Mutating a Minibinder Against Ribonuclease VapC

The target is ribonuclease VapC from the Microgenomates group. Its binding site is a mostly helical, largely hydrophobic surface that includes a short loop and several charged residues.

Target sequence, possibly a single domain: MKRYQFDSDVIIWHLRGNGQIRNYLETLPEIFISIITIGEVYQGVRNKIELQVAKRFVSKSIAYPVNSAISFQAINLIEKYTLSNGLLTMDAVIAATALETNRILVTGNIKHFKVIRGLKVVDWRDLIN

Starting binder, 90 residues: DEDEDEDEDKKKEQKLYKKVIRLFIKILKVFLKVLKKNGGSPKIIRKIESTIRFFKFMLEDDNLDKDEFKDALDIFWDIAQEAIEVIANQ

Folding the sequences together gives this model.
Amino acid sequence: MKRYQFDSDVIIWHLRGNGQIRNYLETLPEIFISIITIGEVYQGVRNKIELQVAKRFVSKSIAYPVNSAISFQAINLIEKYTLSNGLLTMDAVIAATALETNRILVTGNIKHFKVIRGLKVVDWRDLIN
Amino acid sequence: DEDEDEDEDKKKEQKLYKKVIRLFIKILKVFLKVLKKNGGSPKIIRKIESTIRFFKFMLEDDNLDKDEFKDALDIFWDIAQEAIEVIANQ
């Protein structure tokens, strides 16, 4: 079984009723996310209904800390890719988590992450059958 | 000069610790915005604001070491978890 990490935009698509991603996520034994992803999901909700769906999703997720190794990797990625490619600070933390945990990052924003050497990235649309 | 090389290594390490603490401040500001928008209790908001101030004081420290950095990691994890739990229980 492949080990995935989910970016916040995938969760936001779930909140907004995309049935394909919802059905796929419900098949998974675990949903692994960075603790940062939780903050971004809550920041992105538009109303109370989305907030309640987000809370339920987060309660079923395994949230991973920003530990020493991840924090150092995130700084490395920021220094390598922010000026050259516009890598956002929070995307660096998310990428660092996937790298340090040897997980494939699932996102709808492939362009943001594909520049990062060593990071395995898949579009959530490619996971849906 | 051996002492000079050790001092440069300590300065590089301290510089890295401070970069991480600045990252934590950015993240806490995101949690603060979320709590303020979603009616988070004044208690958790003040606690996050105090934590940000404490991290800013650590950035002024010329002698920030590994133990203080480890404390910052623990403080960050604890406050991030508390923020998420408050949001979940609203």

Initially, binder helix 1 runs from target F72 and I75 to Y42, while helix 3 covers target I35 and the loop at P65 and V66. Every structure and binding outcome here is computed, and none is measured. Each step mutates the current lead, the best design so far, and is judged against it.

Step 1. The K19→R/F24→M variant is predicted to lose much of its affinity. In helix 1 of the current lead, K19 forms a salt bridge with target E79 and touches I75, while F24 rests on target V66. The variant cannot be placed reliably, so no new contacts explain the loss.

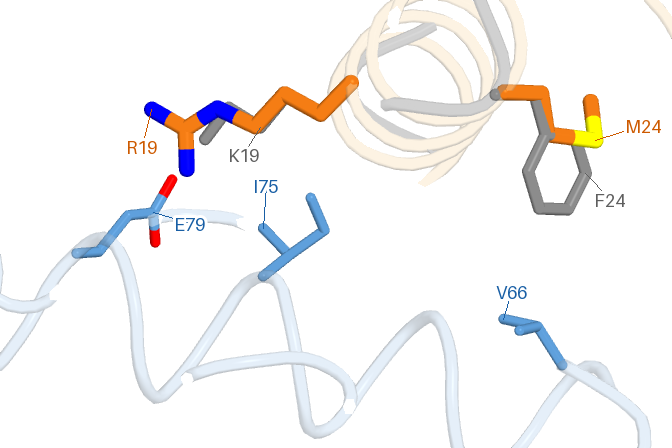
K19→R/F24→M overlaid on the earlier pose, with old side chains gray, new ones orange, and target V66, I75 and E79 blue. Here and below, any dashes link polar atoms that lie close in one sampled model; the discussion ignores those that don't recur across predictions.

Step 2. L16→K/I87→T is a predicted setback. In helix 3, T87 preserves the contact with target Y42 and the backbone hydrogen bond to K55. In helix 1, K16 keeps target F72 but loses I75. A charge may suit that nonpolar patch poorly, though neither mutation is tested alone.

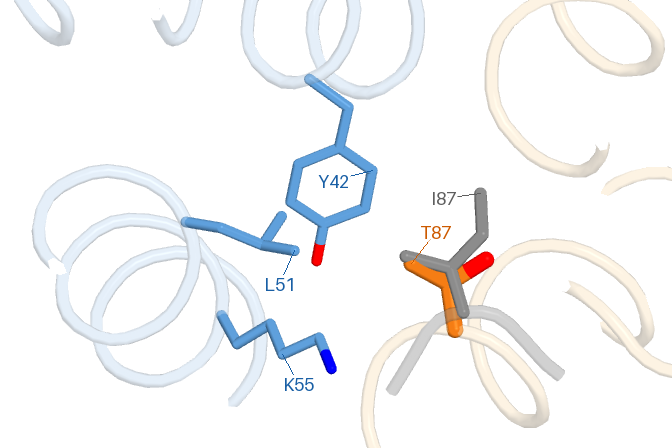
I87→T with target Y42, L51 and K55.

Step 3. The L16→M/V20→I/A88→V variant is expected to bind better and becomes the current lead. M16 and I20 retain their predecessors' contacts around target F72. Whereas A88 only grazes target K55, the larger V88 reaches V58. Fuller hydrophobic packing may explain the gain, but contacts also rearrange elsewhere.

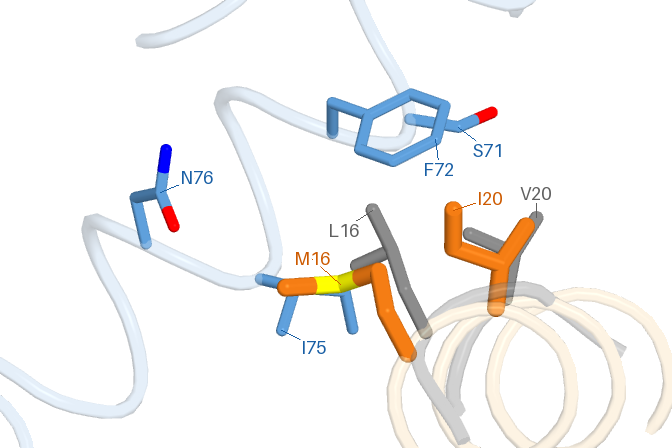
V20→I and L16→M with target S71, F72, I75 and N76.

Step 4. The F24→N/V34→Q substitutions enhance predicted affinity and are carried forward. Position 24 makes little contact before or after, and Q34 keeps only target Y42 of valine's partners G39, Y42 and Q43. The binder shifts, bringing M16 and K19 onto target I78 and L23 onto target I36, while K19 leaves target E79. This reseating may matter more than either amide's own contacts.

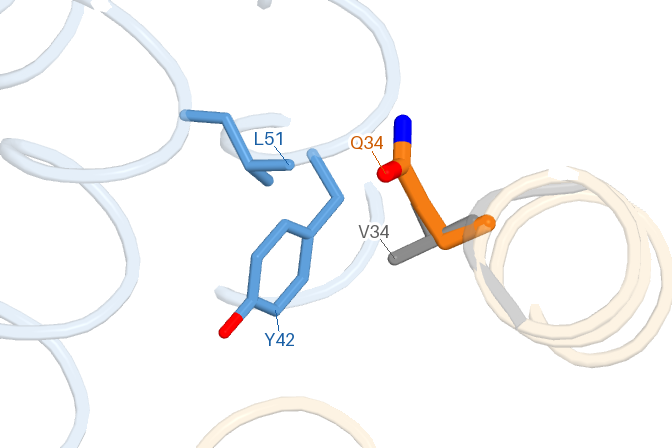
V34→Q with target Y42 and L51, the old binder overlaid on the new pose.

Step 5. The K26→N/Q34→F variant loses predicted affinity. F34 adds target V45 and L51 to the Y42 contact, but the shorter N26 gives up lysine's packing against target M90. The extra hydrophobic contact apparently does not compensate.

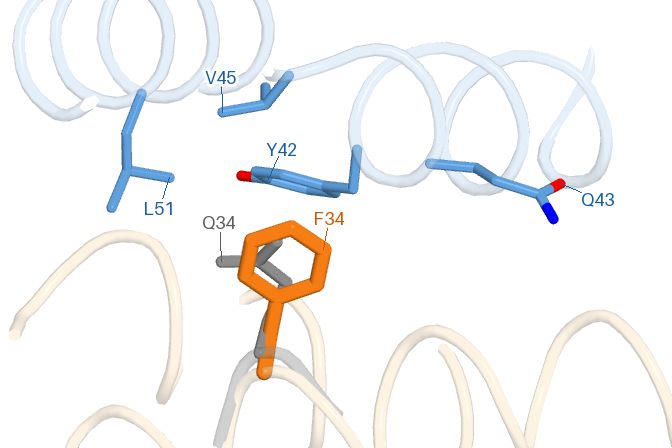
Q34→F with target Y42, Q43, V45 and L51.

Step 6. Y17→F/F31→Y/Q90→W is modelled as a large setback. Position 17 loses target F72 and I75, and position 31 leaves target I38, G39 and Y42 for I35 as the pose shifts. Terminal W90 trades a backbone hydrogen bond to target K55 for packing on Y42 and K55. The added hydroxyl may fit poorly where F31 sat, but any of the three could contribute.

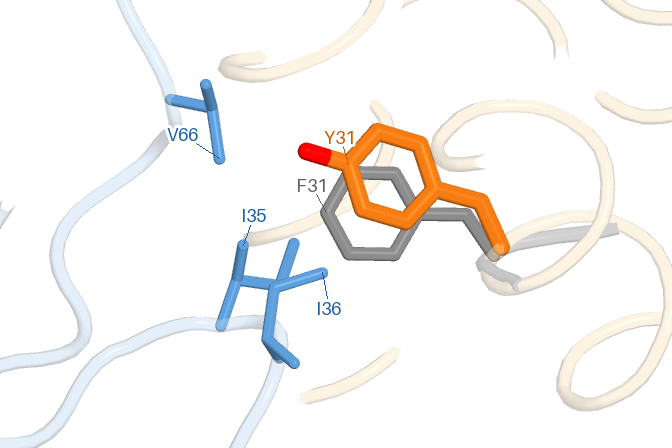
F31→Y with target I35, I36 and V66, the old binder overlaid on the new pose.

Step 7. The V30→T/L73→I/W77→N variant is expected to bind far worse. T30 loses target G39, while I73 keeps target N67 and adds S71. N77 exchanges tryptophan's contacts with target I35 and Y64 for packing and a backbone hydrogen bond at V66. Lost packing, or β-branched isoleucine fitting helix 3 poorly, could be responsible.

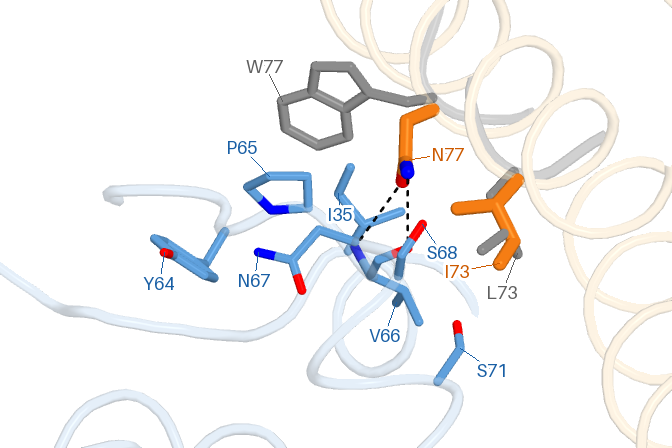
W77→N and L73→I with target I35, Y64, P65, V66, N67, S68 and S71.

Step 8. The M16→F/K66→Q substitutions are about neutral for predicted affinity and are not retained. F16 keeps target I75 and I78 and adds E79, while Q66 lies against target F72 as lysine does. Both positions seem to tolerate changes that preserve packing.

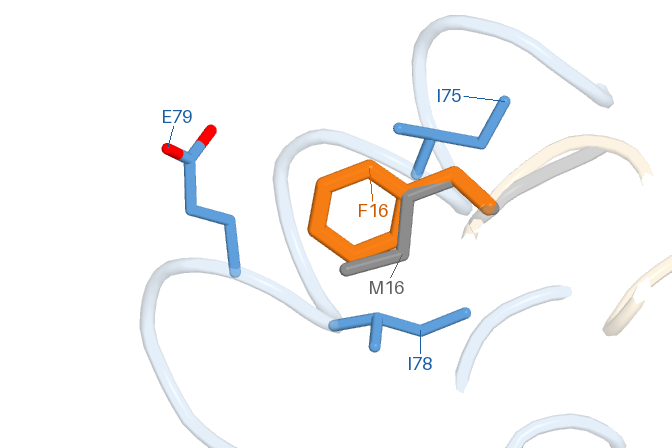
M16→F with target I75, I78 and E79.

Step 9. The K26→W/F31→L/I87→W variant suffers a large loss of computed affinity. Both tryptophans broaden their contacts, W26 adding target G39, E40 and Q43, and W87 reaching the target helix from L51 to V58. L31, however, keeps only target Y42, losing I38 and G39. Bulk elsewhere may not replace the fit of the F31 ring.

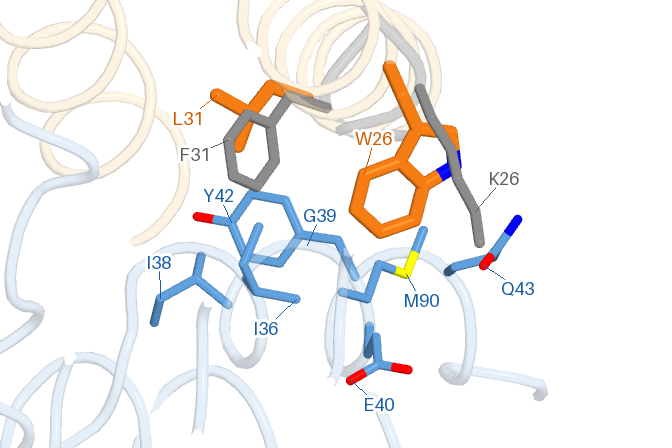
K26→W and F31→L with target I36, I38, G39, E40, Y42, Q43 and M90.

Step 10. K19→T/Q34→Y is predicted to be a major setback. Position 19 moves from target I78 to I75, and Y34 adds a hydrogen bond to the backbone of target Y42. Meanwhile L23 loses target T89 and V30 loses target G39, suggesting that helix 1 sits less snugly.

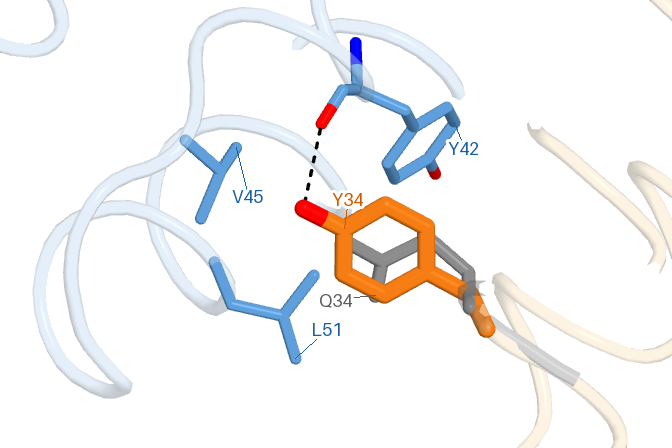
Q34→Y with target Y42, V45 and L51.

Step 11. The L23→F/W77→Y variant is expected to bind much worse. In the current lead, L23 nestles among target I36, T89, M90 and V93, and W77 covers target I35, Y64 and P65. Phenylalanine may overfill the leucine's pocket, but without a dependable model of the complex this is conjecture.

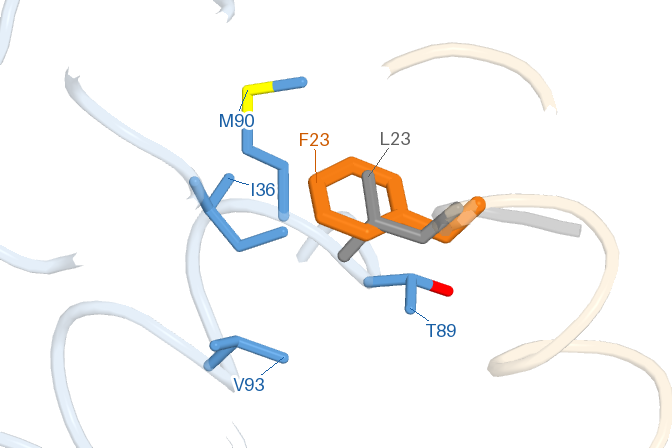
L23→F overlaid on the earlier pose, with target I36, T89, M90 and V93.

Step 12. The M16→F/F31→M substitutions sharply reduce predicted affinity. No reliable binding arrangement emerges. Since M16→F is tolerated in step 8, suspicion falls on position 31, where flexible methionine may fail to replace a flat ring against target I38, G39 and Y42.

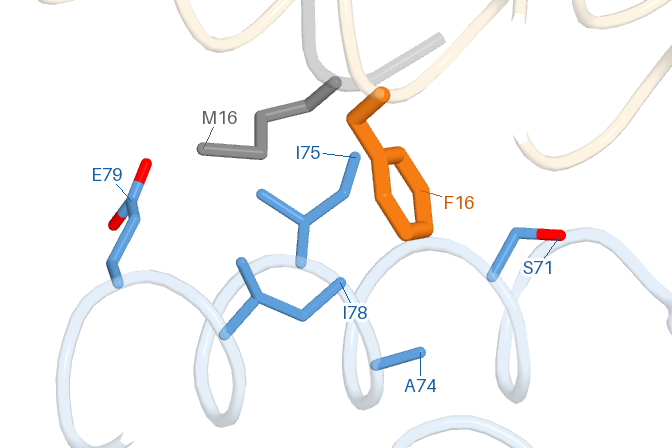
M16→F with target S71, A74, I75, I78 and E79.

Step 13. The I27→T/W77→N variant gains predicted affinity and becomes the current lead. T27 only brushes target I36 and G39, where isoleucine packs. N77 again gives up target I35 and Y64, keeps P65 and hydrogen-bonds to the V66 backbone, while binder F76 also gains target V66. A small amide plausibly suits this loop, which suggests that the loss in step 7 involves the accompanying mutations.

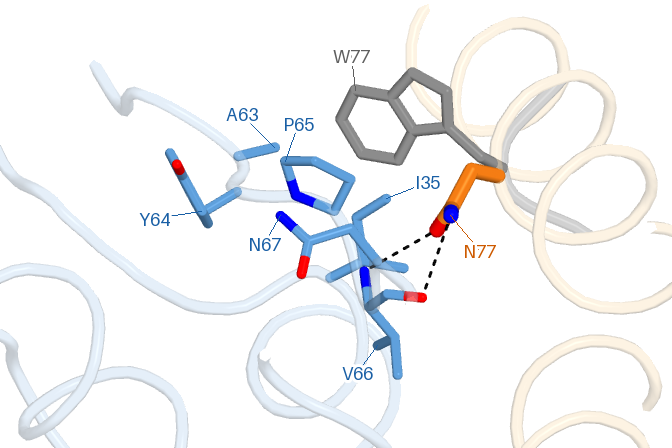
W77→N with target I35, A63, Y64, P65, V66 and N67.

Step 14. E13→M/V30→T/K66→H is a wash in the predictions and is not kept. M13 reaches target I75, where glutamate makes no lasting contact, but I20 loses that partner. T30 retains target G39, Y42 and Q43, and H66 retains target F72. Tolerance of T30 makes L73→I the likelier cause in step 7, although the backgrounds differ.

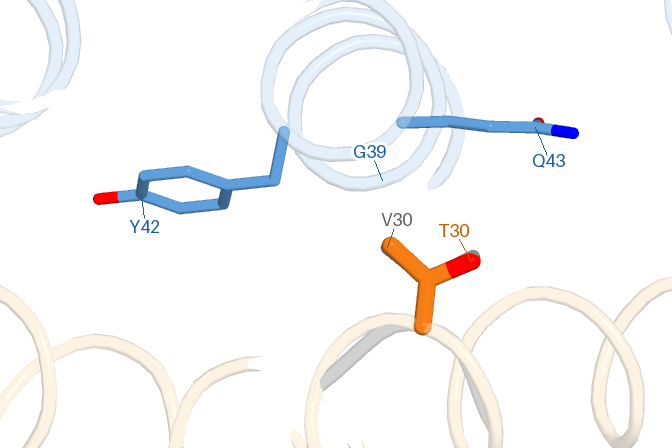
V30→T with target G39, Y42 and Q43.

Step 15. The M16→L/K26→R variant is expected to bind about equally, so the current lead stands. L16 covers the same target I75, I78 and E79, and R26 preserves the salt bridge to target E40 while adding M90. Conserved chemistry probably accounts for the tie.

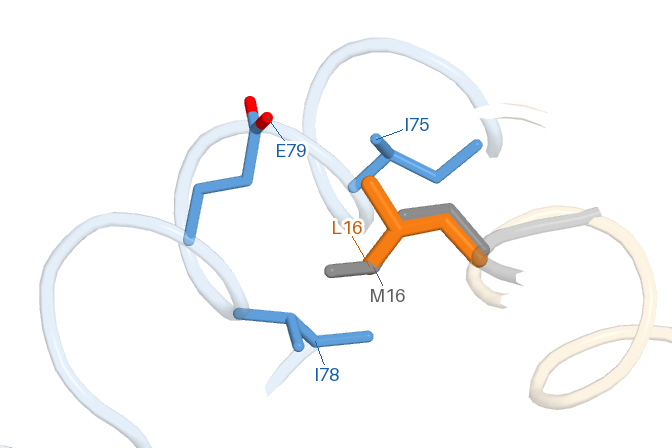
M16→L with target I75, I78 and E79.

Step 16. The T27→F/Q90→W substitutions greatly reduce computed affinity. F27 presses on target I36, G39 and E40, and W90 touches target K55 without the former backbone hydrogen bond. L23 loses target T89 and V93, so the ring may pry helix 1 away. Q90→W also appears in step 6, however, and remains suspect.

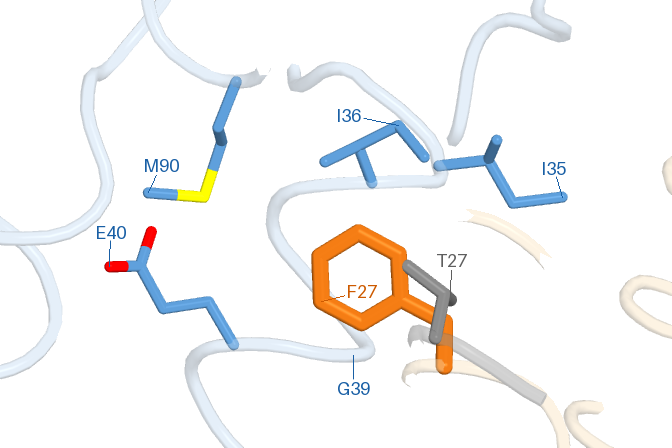
T27→F with target I35, I36, G39, E40 and M90.

Step 17. The Q34→V/D71→K variant roughly keeps its predicted affinity and is not adopted. V34 adds target L51 to Y42, and binder position 71 makes no lasting contact with either charge. That valine can return hints that F24→N matters more in step 4.

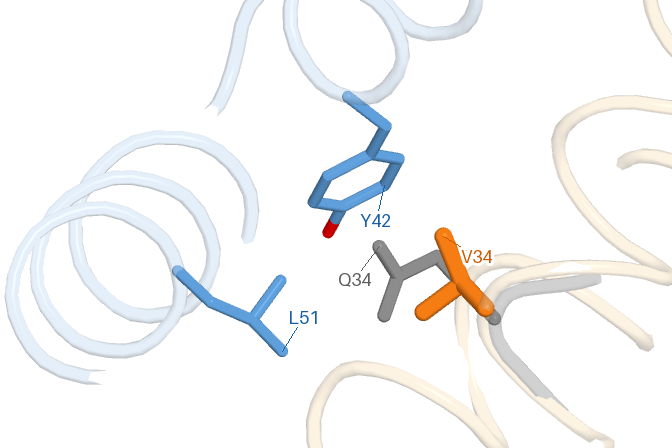
Q34→V with target Y42 and L51.

The best design is that of step 13, carrying L16→M/V20→I/F24→N/I27→T/V34→Q/W77→N/A88→V. It is predicted to bind far better than the starting binder, with a confidently modelled interface.

Final sequence: DEDEDEDEDKKKEQKMYKKIIRLNIKTLKVFLKQLKKNGGSPKIIRKIESTIRFFKFMLEDDNLDKDEFKDALDIFNDIAQEAIEVIVNQ

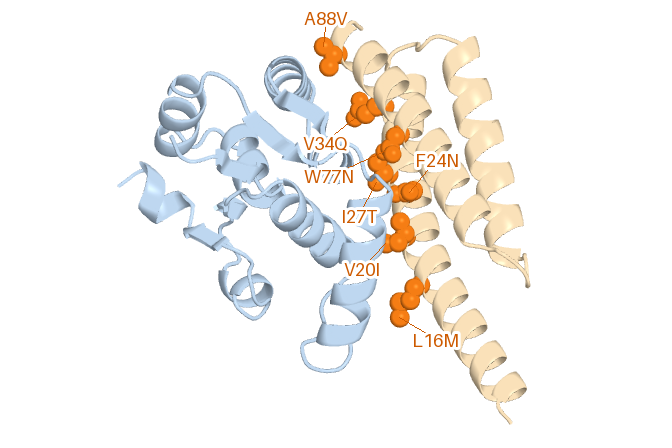
The final complex, with the target pale blue, the binder pale orange, and side chains that differ from the start as orange spheres.

The predictions favor hydrophobic side chains sized to their sites. On helix 1, these are L23 against target I36, T89, M90 and V93, F31 over target G39 and Y42, and Y17, I20 and a nonpolar residue at 16 around target I75. Lysine or arginine at 26 pairs with target E40, and small polar residues suit 24 and 27. On helix 3, the favored design places F69 and L73 by target S71, F76 and I84 on target I35, V88 on target V58, and N77 at the backbone of target V66.

The predictions disfavor replacing F31, putting aromatic residues at 23, 27, 34 or 90, and introducing K16 or I73, although each of these is seen only alongside other mutations. Overall, they reward a close fit more than added bulk.